# Designing a minibinder for a Hymenobacter TonB domain protein

The target is a TonB C-terminal domain-containing protein from Hymenobacter.

Target sequence: MKNFTQFLFLVAVLLLGARRVQAQGILTTGAHAGGGDALAPASVVSPDSIYVNTDSRPTFAGGDAALTTYLTKNIRYPEAALRQHVSGRVYVSFVLNREGRVTDAHVVRGPGYGLNDEALRLVWLMPNWAPARQQGQAVRVACTIPINFDTQH

Its site centres on strands carrying Arg89, Tyr91, Arg109 and Ala142 through Pro146, together with helix residues Asp64 and Leu67 and a loop spanning Val52 to Arg57.

The binder is a strand-rich minibinder of 91 residues.

Starting sequence: MLTIKAKTDNQEVEIEEDEDGILDVTIERKVNGKTKTLEMIGTNYEFDEDLYDASVVYEKDGEKYKGNLIILFFPDAIEVNLFSSKIEEEQ

Modelled complex:
């Protein structure tokens, strides 16, 4: 069985060299890779680590449906995007701390025209989530959500 | 055709596209020494660099769900983000 790194590298090479270069760049990102920091044994919970996967995932109050409602209800469509009829999906990564509060939010990908800034505003204004837990302890966790912007209705 | 197989110490993701463009998505996680598996059918995917975005449907505990699956691939980690809601039957 091939290693995870070799398999991902082979796929990136087949899809053009740009993916290989980007995969190598990601190797150095510590803020999003709580798993890299957690090279310690699985039975050890580090309160300062950022986890990528946890025993108990964080929960927005009211669940995923309530998250969708929050985003839809609070979107302020940027005027530049409206004038240019720009629609699209913004991917925002953030950290939920041990109290379930958003920290370290940034845009991974988005169309611009003010949509990236609006998506970031929505994430920073989210109410506290129920925190992620690892072995019963509240921990920091990395999350990424898509925020949809549609100029039609 | 898209094929992705990614594995870490406690998680494995497999994505395989068939001839009709339908994706079979399998996510396995080890939780307290037990393996939990979620199988999904994916459509309308986008995969660019290290980000996978797909519309998915799946069944869990007799209930049907639809949602979005966002996966970020890092060298030592796989960040899986699933946002779903239960499918209600229509009249």
């Amino acid at each position: 069985m091939k290693n995870f790194t070799q398999f991902l590298f082979l796929v990136a090479v087949l899809l053009l060299g740009a993916r290989r270069v980007q995969a190598q760049g990601i190797l150095t990102t510590g803020a999003h890779a709580g798993g890299g920091d957690a090279l310690a044994p699985a039975s050890v919970v580090s309160p300062d680590s950022i986890y990528v996967n946890t025993d108990s995932r964080p929960t927005f109050a009211g669940g995923d449906a309530a998250l969708t409602t929050y985003l839809t209800k609070n979107i302020r469509y940027p005027e530049a995007a409206l004038r240019q009829h720009v629609s699209g999906r913004v991917y925002v990564s953030f950290v939920l701390n041990r109290e379930g509060r958003v920290t370290d939010a940034h845009v991974v990908r988005g169309p611009g025209y003010g949509l990236n800034d609006e998506a970031l505003r929505l994430v920073w204004l989210m109410p506290n989530w129920a925190p992620a837990r690892q072995q019963g302890q509240a921990v920091r966790v990395a999350c990424t959500i898509p925020i949809n912007f549609d100029t039609q209705h | 055709m898209l094929t992705i197989k990614a594995k870490t110490d406690n998680q494995e993701v497999e994505i395989e596209e068939d001839e009709d463009g339908i994706l079979d998505v399998t996510i396995e996680r080890k939780v307290n020494g037990k393996t939990k598996t979620l199988e999904m059918i994916g459509t309308n995917y986008e995969f660019d660099e290290d980000l996978y975005d797909a519309s998915v449907v799946y069944e869990k505990d007799g209930e049907k769900y639809k949602g979005n699956l966002i996966i970020l691939f890092f060298p030592d980690a796989i960040e899986v983000n699933l946002f779903s809601s239960k499918i209600e039957e229509e009249q």

All structures and changes in binding described here are computed predictions, not laboratory observations. Each variant is compared with the baseline, the best design so far. Residues below belong to the binder unless marked as the target's.

## Variant 1

Q: What follows from Arg29 to Asn in strand 3 and Ile78 to Tyr in strand 8?

A: This is a far poorer predicted binder. In the baseline, Arg29 hydrogen-bonds to the backbone of target Thr54, and the Ile78 backbone bonds to target Asn53. The variant cannot be placed reliably. Asparagine may be too short to reach this target loop, or tyrosine too bulky.

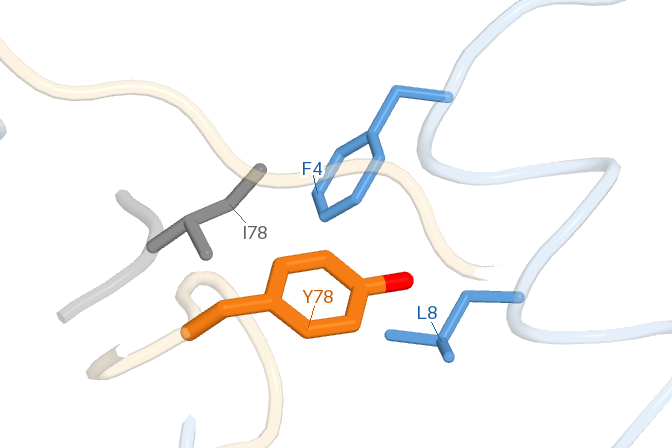
Ile78 to Tyr, overlaid on the baseline pose, with the old side chain gray, the new one orange, and target Phe4 and Leu8 blue. Only one of the repeated predictions is pictured each time, with dashes for its possible hydrogen bonds; the text follows the consensus of the predictions, so the two can differ.

## Variant 2

Q: How do Asp48 to Tyr in strand 5 and Phe73 to Asn in strand 7 fare?

A: They give a poorer predicted binder, with an uncertain position on the target. Asp48 forms a salt bridge with target Arg109, which neutral tyrosine cannot do. Phe73 has no lasting target contact, but its ring may support the binder's fold, so either replacement could matter.

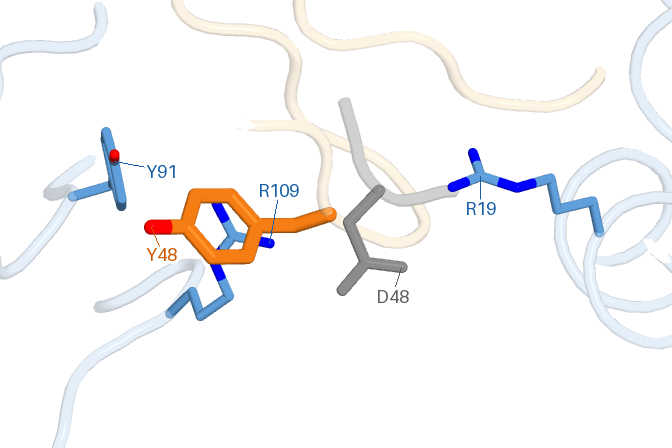
Asp48 to Tyr on the baseline pose, with target Arg19, Tyr91 and Arg109.

## Variant 3

Q: What about Pro75 to Asp in a loop, with Asn81 to Thr in strand 8?

A: The result is a much poorer predicted binder. Asn81 lies against target Thr144 and hydrogen-bonds to its backbone, while Pro75 has no regular partner. No dependable complex emerges. Shorter, branched threonine may miss that bond, although losing proline could also loosen the loop.

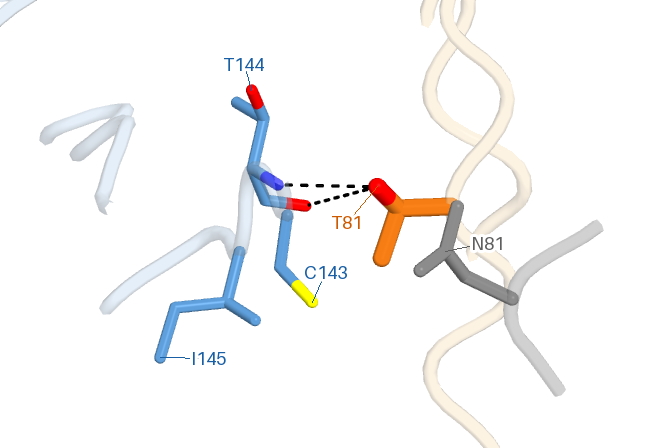
Asn81 to Thr, with target Cys143, Thr144 and Ile145.

## Variant 4

Q: What do Phe47 to Trp in strand 5 and Glu79 to Arg in strand 8 do?

A: They make a far poorer predicted binder, with no trustworthy placement. Glu79 hydrogen-bonds to both the backbone and side chain of target Thr144 and touches target Val52 and Ala142. Arginine cannot accept hydrogen bonds as a carboxylate does, a plausible cause. Phe47 has no consistent contact, but enlarging it may contribute.

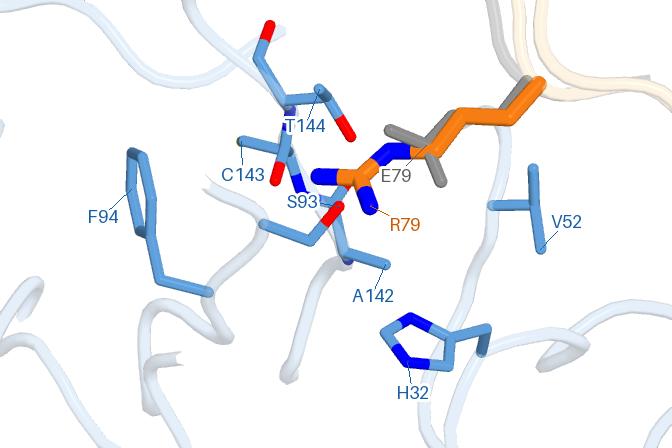
Glu79 to Arg on the baseline pose, with target Val52, Ala142, Cys143 and Thr144.

## Variant 5

Q: How does the design respond to Glu49 to Asp in a loop and Asp53 to Glu in strand 6?

A: It becomes a poorer predicted binder. Glu53 keeps aspartate's salt bridge to target Arg89 and its hydrogen bond and packing with target Tyr91, while position 49 stays unengaged. The binder shifts, and Phe74 leaves target His32. The longer side chain at 53 may force this adjustment, but the contacts give no clear explanation.

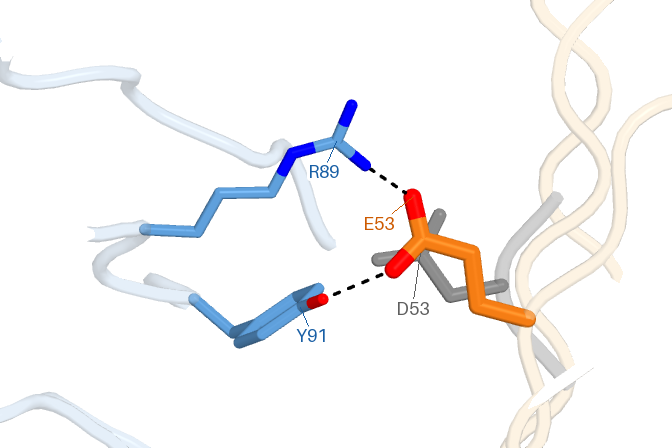
Asp53 to Glu, with target Arg89 and Tyr91.

## Variant 6

Q: What is the effect of Leu51 to Phe in strand 6?

A: Predicted binding is about the same. Leucine rests on target Tyr91, and the larger ring also reaches target Val108 and Arg109 as the binder moves. The wider contact brings no clear gain, so Leu51 stays.

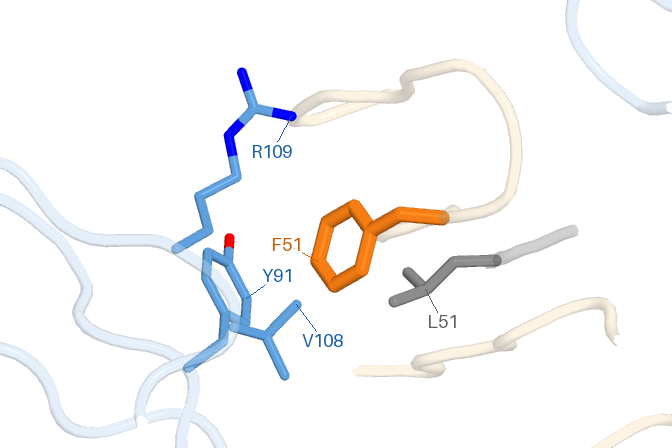
Leu51 to Phe, with target Tyr91, Val108 and Arg109.

## Variant 7

Q: What comes of Asp76 to Glu in a loop?

A: The variant is a comparable predicted binder and is not kept. Aspartate has no steady partner, and glutamate only grazes target Gln6. Phe74 again leaves target His32, suggesting that this contact is dispensable.

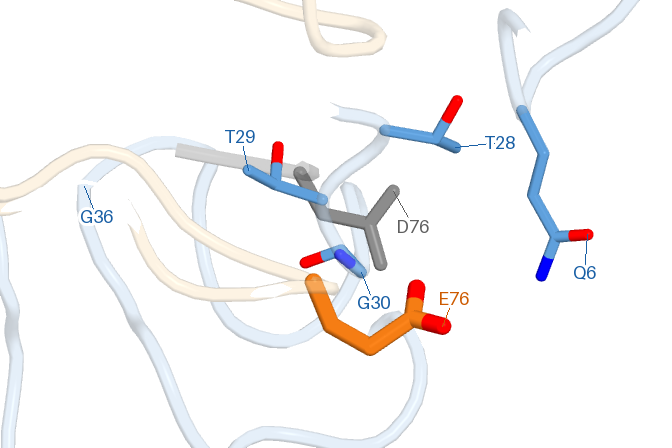
Asp76 to Glu, with target Gln6, Thr28 and Thr29.

## Variant 8

Q: How do Gln11 to Leu in strand 2 and Asp53 to Asn in strand 6 compare with the baseline?

A: A far poorer predicted binder results, and its complex is uncertain. Asparagine keeps aspartate's shape but lacks the charge for the salt bridge with target Arg89. Gln11 only brushes target Asn53, so the lost charge seems the likelier cause, though it is not tested alone.

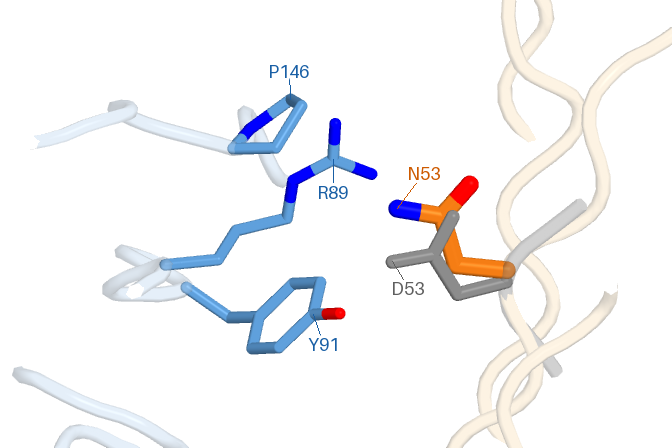
Asp53 to Asn on the baseline pose, with target Arg89, Tyr91 and Pro146.

## Variant 9

Q: What happens with Phe83 to Tyr in strand 8?

A: This is a better predicted binder and becomes the baseline. The ring still sits against target Asp64, Leu67, Thr144, Ile145 and Pro146, and Tyr83 adds a hydrogen bond to the backbone of target Thr144. Gaining a polar bond while preserving aromatic packing probably explains the benefit. As the binder shifts, Ile70 also reaches target Thr144, and Phe74 leaves target His32.

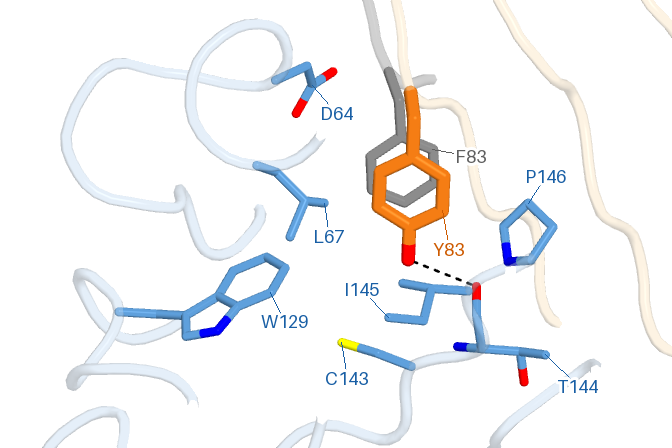
Phe83 to Tyr, with target Asp64, Leu67, Thr144, Ile145 and Pro146.

## Variant 10

Q: What do the loop replacements Asn10 to Thr and Glu49 to Asp produce?

A: They produce a better predicted binder, and both carry forward. Thr10 lightly touches target Asn53, where asparagine has no stable contact, and neighbouring Gln11 now settles against that same residue. Position 49 remains unengaged. A closer fit to the target loop may help, but neither replacement can take sole credit.

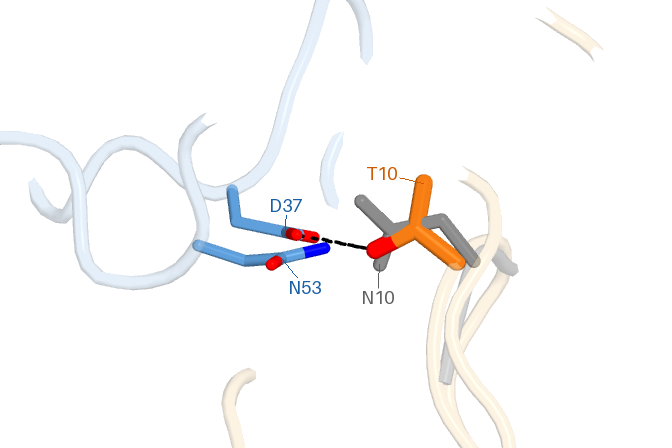
Asn10 to Thr, with the old binder overlaid on the new pose, and target Asp37 and Asn53.

## Variant 11

Q: How does the loop replacement Asp76 to Asn fare?

A: It leaves predicted binding essentially unchanged, and the baseline stands. A glancing contact with target Ala31 gives way to one with target Gly35. The charge here appears to matter little.

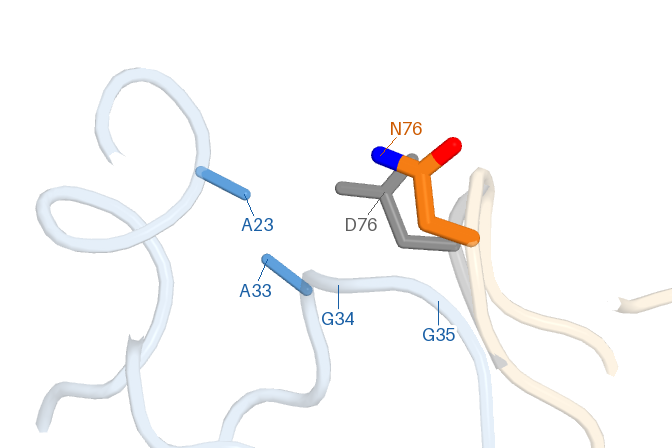
Asp76 to Asn, with the old binder on the new pose, and target Ala33, Gly34 and Gly35.

## Variant 12

Q: What follows from Arg29 to Tyr in strand 3 and Asn81 to Thr in strand 8?

A: The pair makes a much poorer predicted binder that cannot be reliably positioned. In this baseline, Arg29 hydrogen-bonds to target Asn53 and Thr54, and Asn81 to the backbone of target Thr144. Both replacements alter the reach of these polar groups. This echoes variants 1 and 3, although neither position is ever changed alone.

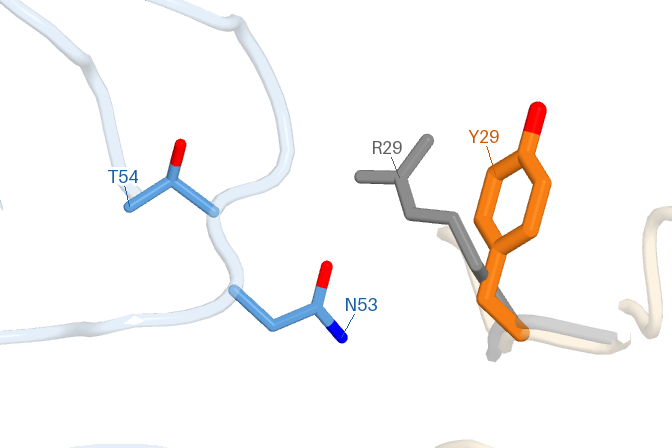
Arg29 to Tyr on the baseline pose, with target Asn53 and Thr54.

## Variant 13

Q: What about Thr3 to Asn and Lys5 to Leu, both in strand 1?

A: The variant is neither a better nor a poorer predicted binder, and is set aside. Thr3 and Lys5 pair backbone to backbone with target Ile26 and Thr28. Afterwards, Asn3 merely skims target Gly25 and Leu5 has no lasting contact, so that pairing seems to contribute little.

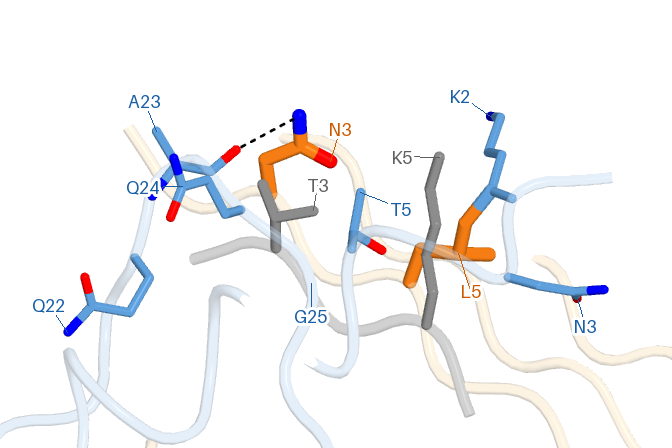
Thr3 to Asn and Lys5 to Leu, with target Gln22, Ala23, Gln24 and Gly25.

## Variant 14

Q: What does Phe74 to His in strand 7 do?

A: It gives a similar predicted binder, so Phe74 remains. Phenylalanine grazes target Thr29, whereas histidine rests on target Leu27, and Glu79 loses its packing against target Cys143. These small changes may offset each other or simply carry little weight.

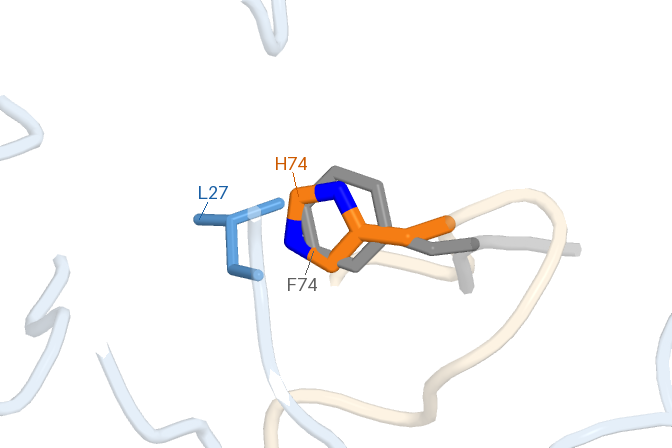
Phe74 to His, with the old binder on the new pose, and target Leu27.

## Variant 15

Q: How do Asn32 to Leu in a loop and Glu46 to Ile in strand 5 fare?

A: Together they yield a far poorer predicted binder, with no dependable arrangement on the target. Asn32 lies against target Asp55, and Glu46 forms a salt bridge with target Arg109. Hydrophobic side chains probably suit these charged partners badly, though their separate effects are unknown.

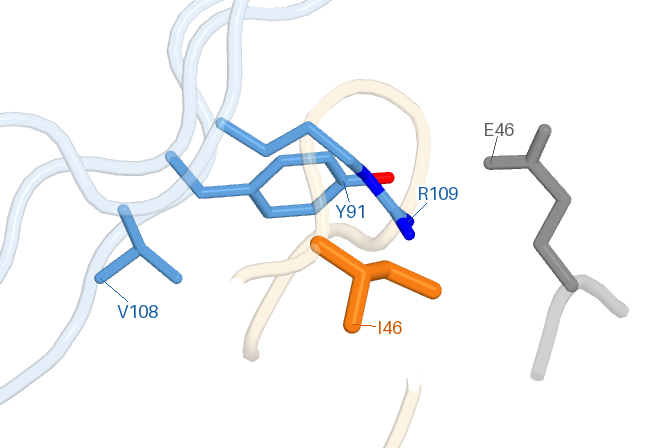
Glu46 to Ile on the baseline pose, with target Tyr91, Val108 and Arg109.

## Variant 16

Q: What comes of Tyr52 to Leu in strand 6, with Asp76 to Asn in a loop?

A: A better predicted binder emerges and becomes the baseline. Position 52 has no persistent target contact before or after, and position 76 loses its faint touch on target Ala31, so the contacts do not explain the gain. Because Asp76 to Asn alone is neutral, Leu52 or the combination is implicated, perhaps through the binder's own packing.

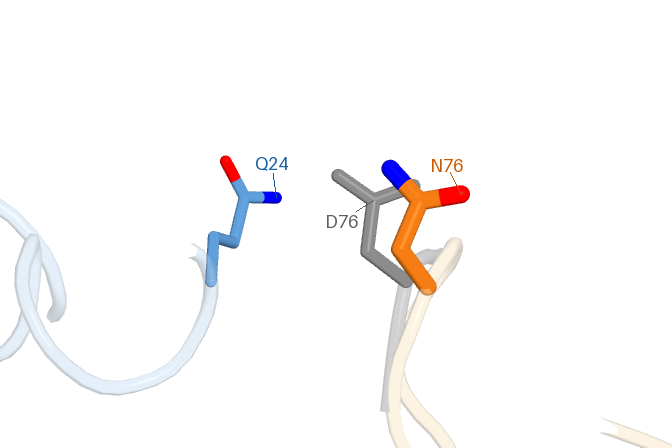
Asp76 to Asn, with the old binder on the new pose, and target Gln24.

## Variant 17

Q: What is the effect of Leu51 to Arg in strand 6?

A: It makes a far poorer predicted binder. Leucine packs against target Tyr91, while the variant finds no convincing placement. Since phenylalanine is tolerated here, size alone is an unlikely cause. Arginine probably disrupts a nonpolar contact and brings positive charge near target Arg109.

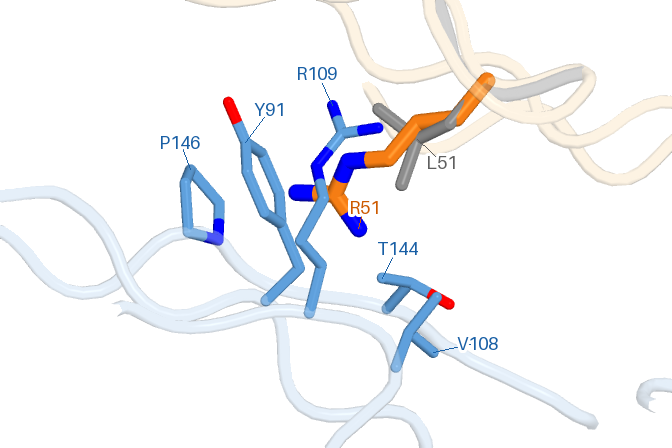
Leu51 to Arg on the baseline pose, with target Tyr91, Val108 and Arg109.

## What this target wants from a binder

The best design is variant 16, a far better predicted binder than the start, with a confidently modelled interface. It carries Asn10 to Thr, Glu49 to Asp, Tyr52 to Leu, Asp76 to Asn and Phe83 to Tyr.

Final sequence: MLTIKAKTDTQEVEIEEDEDGILDVTIERKVNGKTKTLEMIGTNYEFDDDLLDASVVYEKDGEKYKGNLIILFFPNAIEVNLYSSKIEEEQ

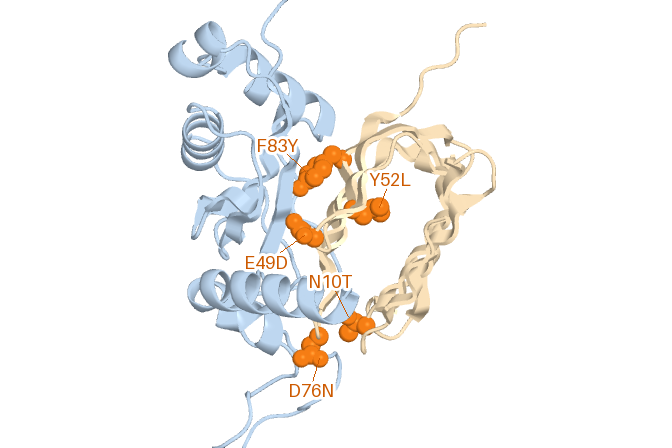
The final complex, with the target pale blue, the binder pale orange, and side chains that differ from the start as orange spheres.

The predictions favor hydrogen bonds converging on target Thr144 from a carboxylate at 79, an amide at 81 and a tyrosine at 83, with nonpolar Ile70 and Leu72 packed alongside. Tyr83 is the only replacement shown to help on its own.

Around target Arg89, Tyr91 and Arg109, they favor a short acid at 53, a hydrophobic side chain at 51, and acids at 46 and 48. Along the target loop from Asn53 to Asp55, they favor polar Gln11, Arg29 and Asn32. Most of these preferences rest on paired replacements and remain tentative.

The predictions argue against positive charge at 51 and, less certainly, at 79. They also discourage neutralizing the acids that face target arginines, or shortening the hydrogen-bonding side chains at 29 and 81. Contacts with the target's N-terminal stretch come and go with little apparent effect on predicted binding.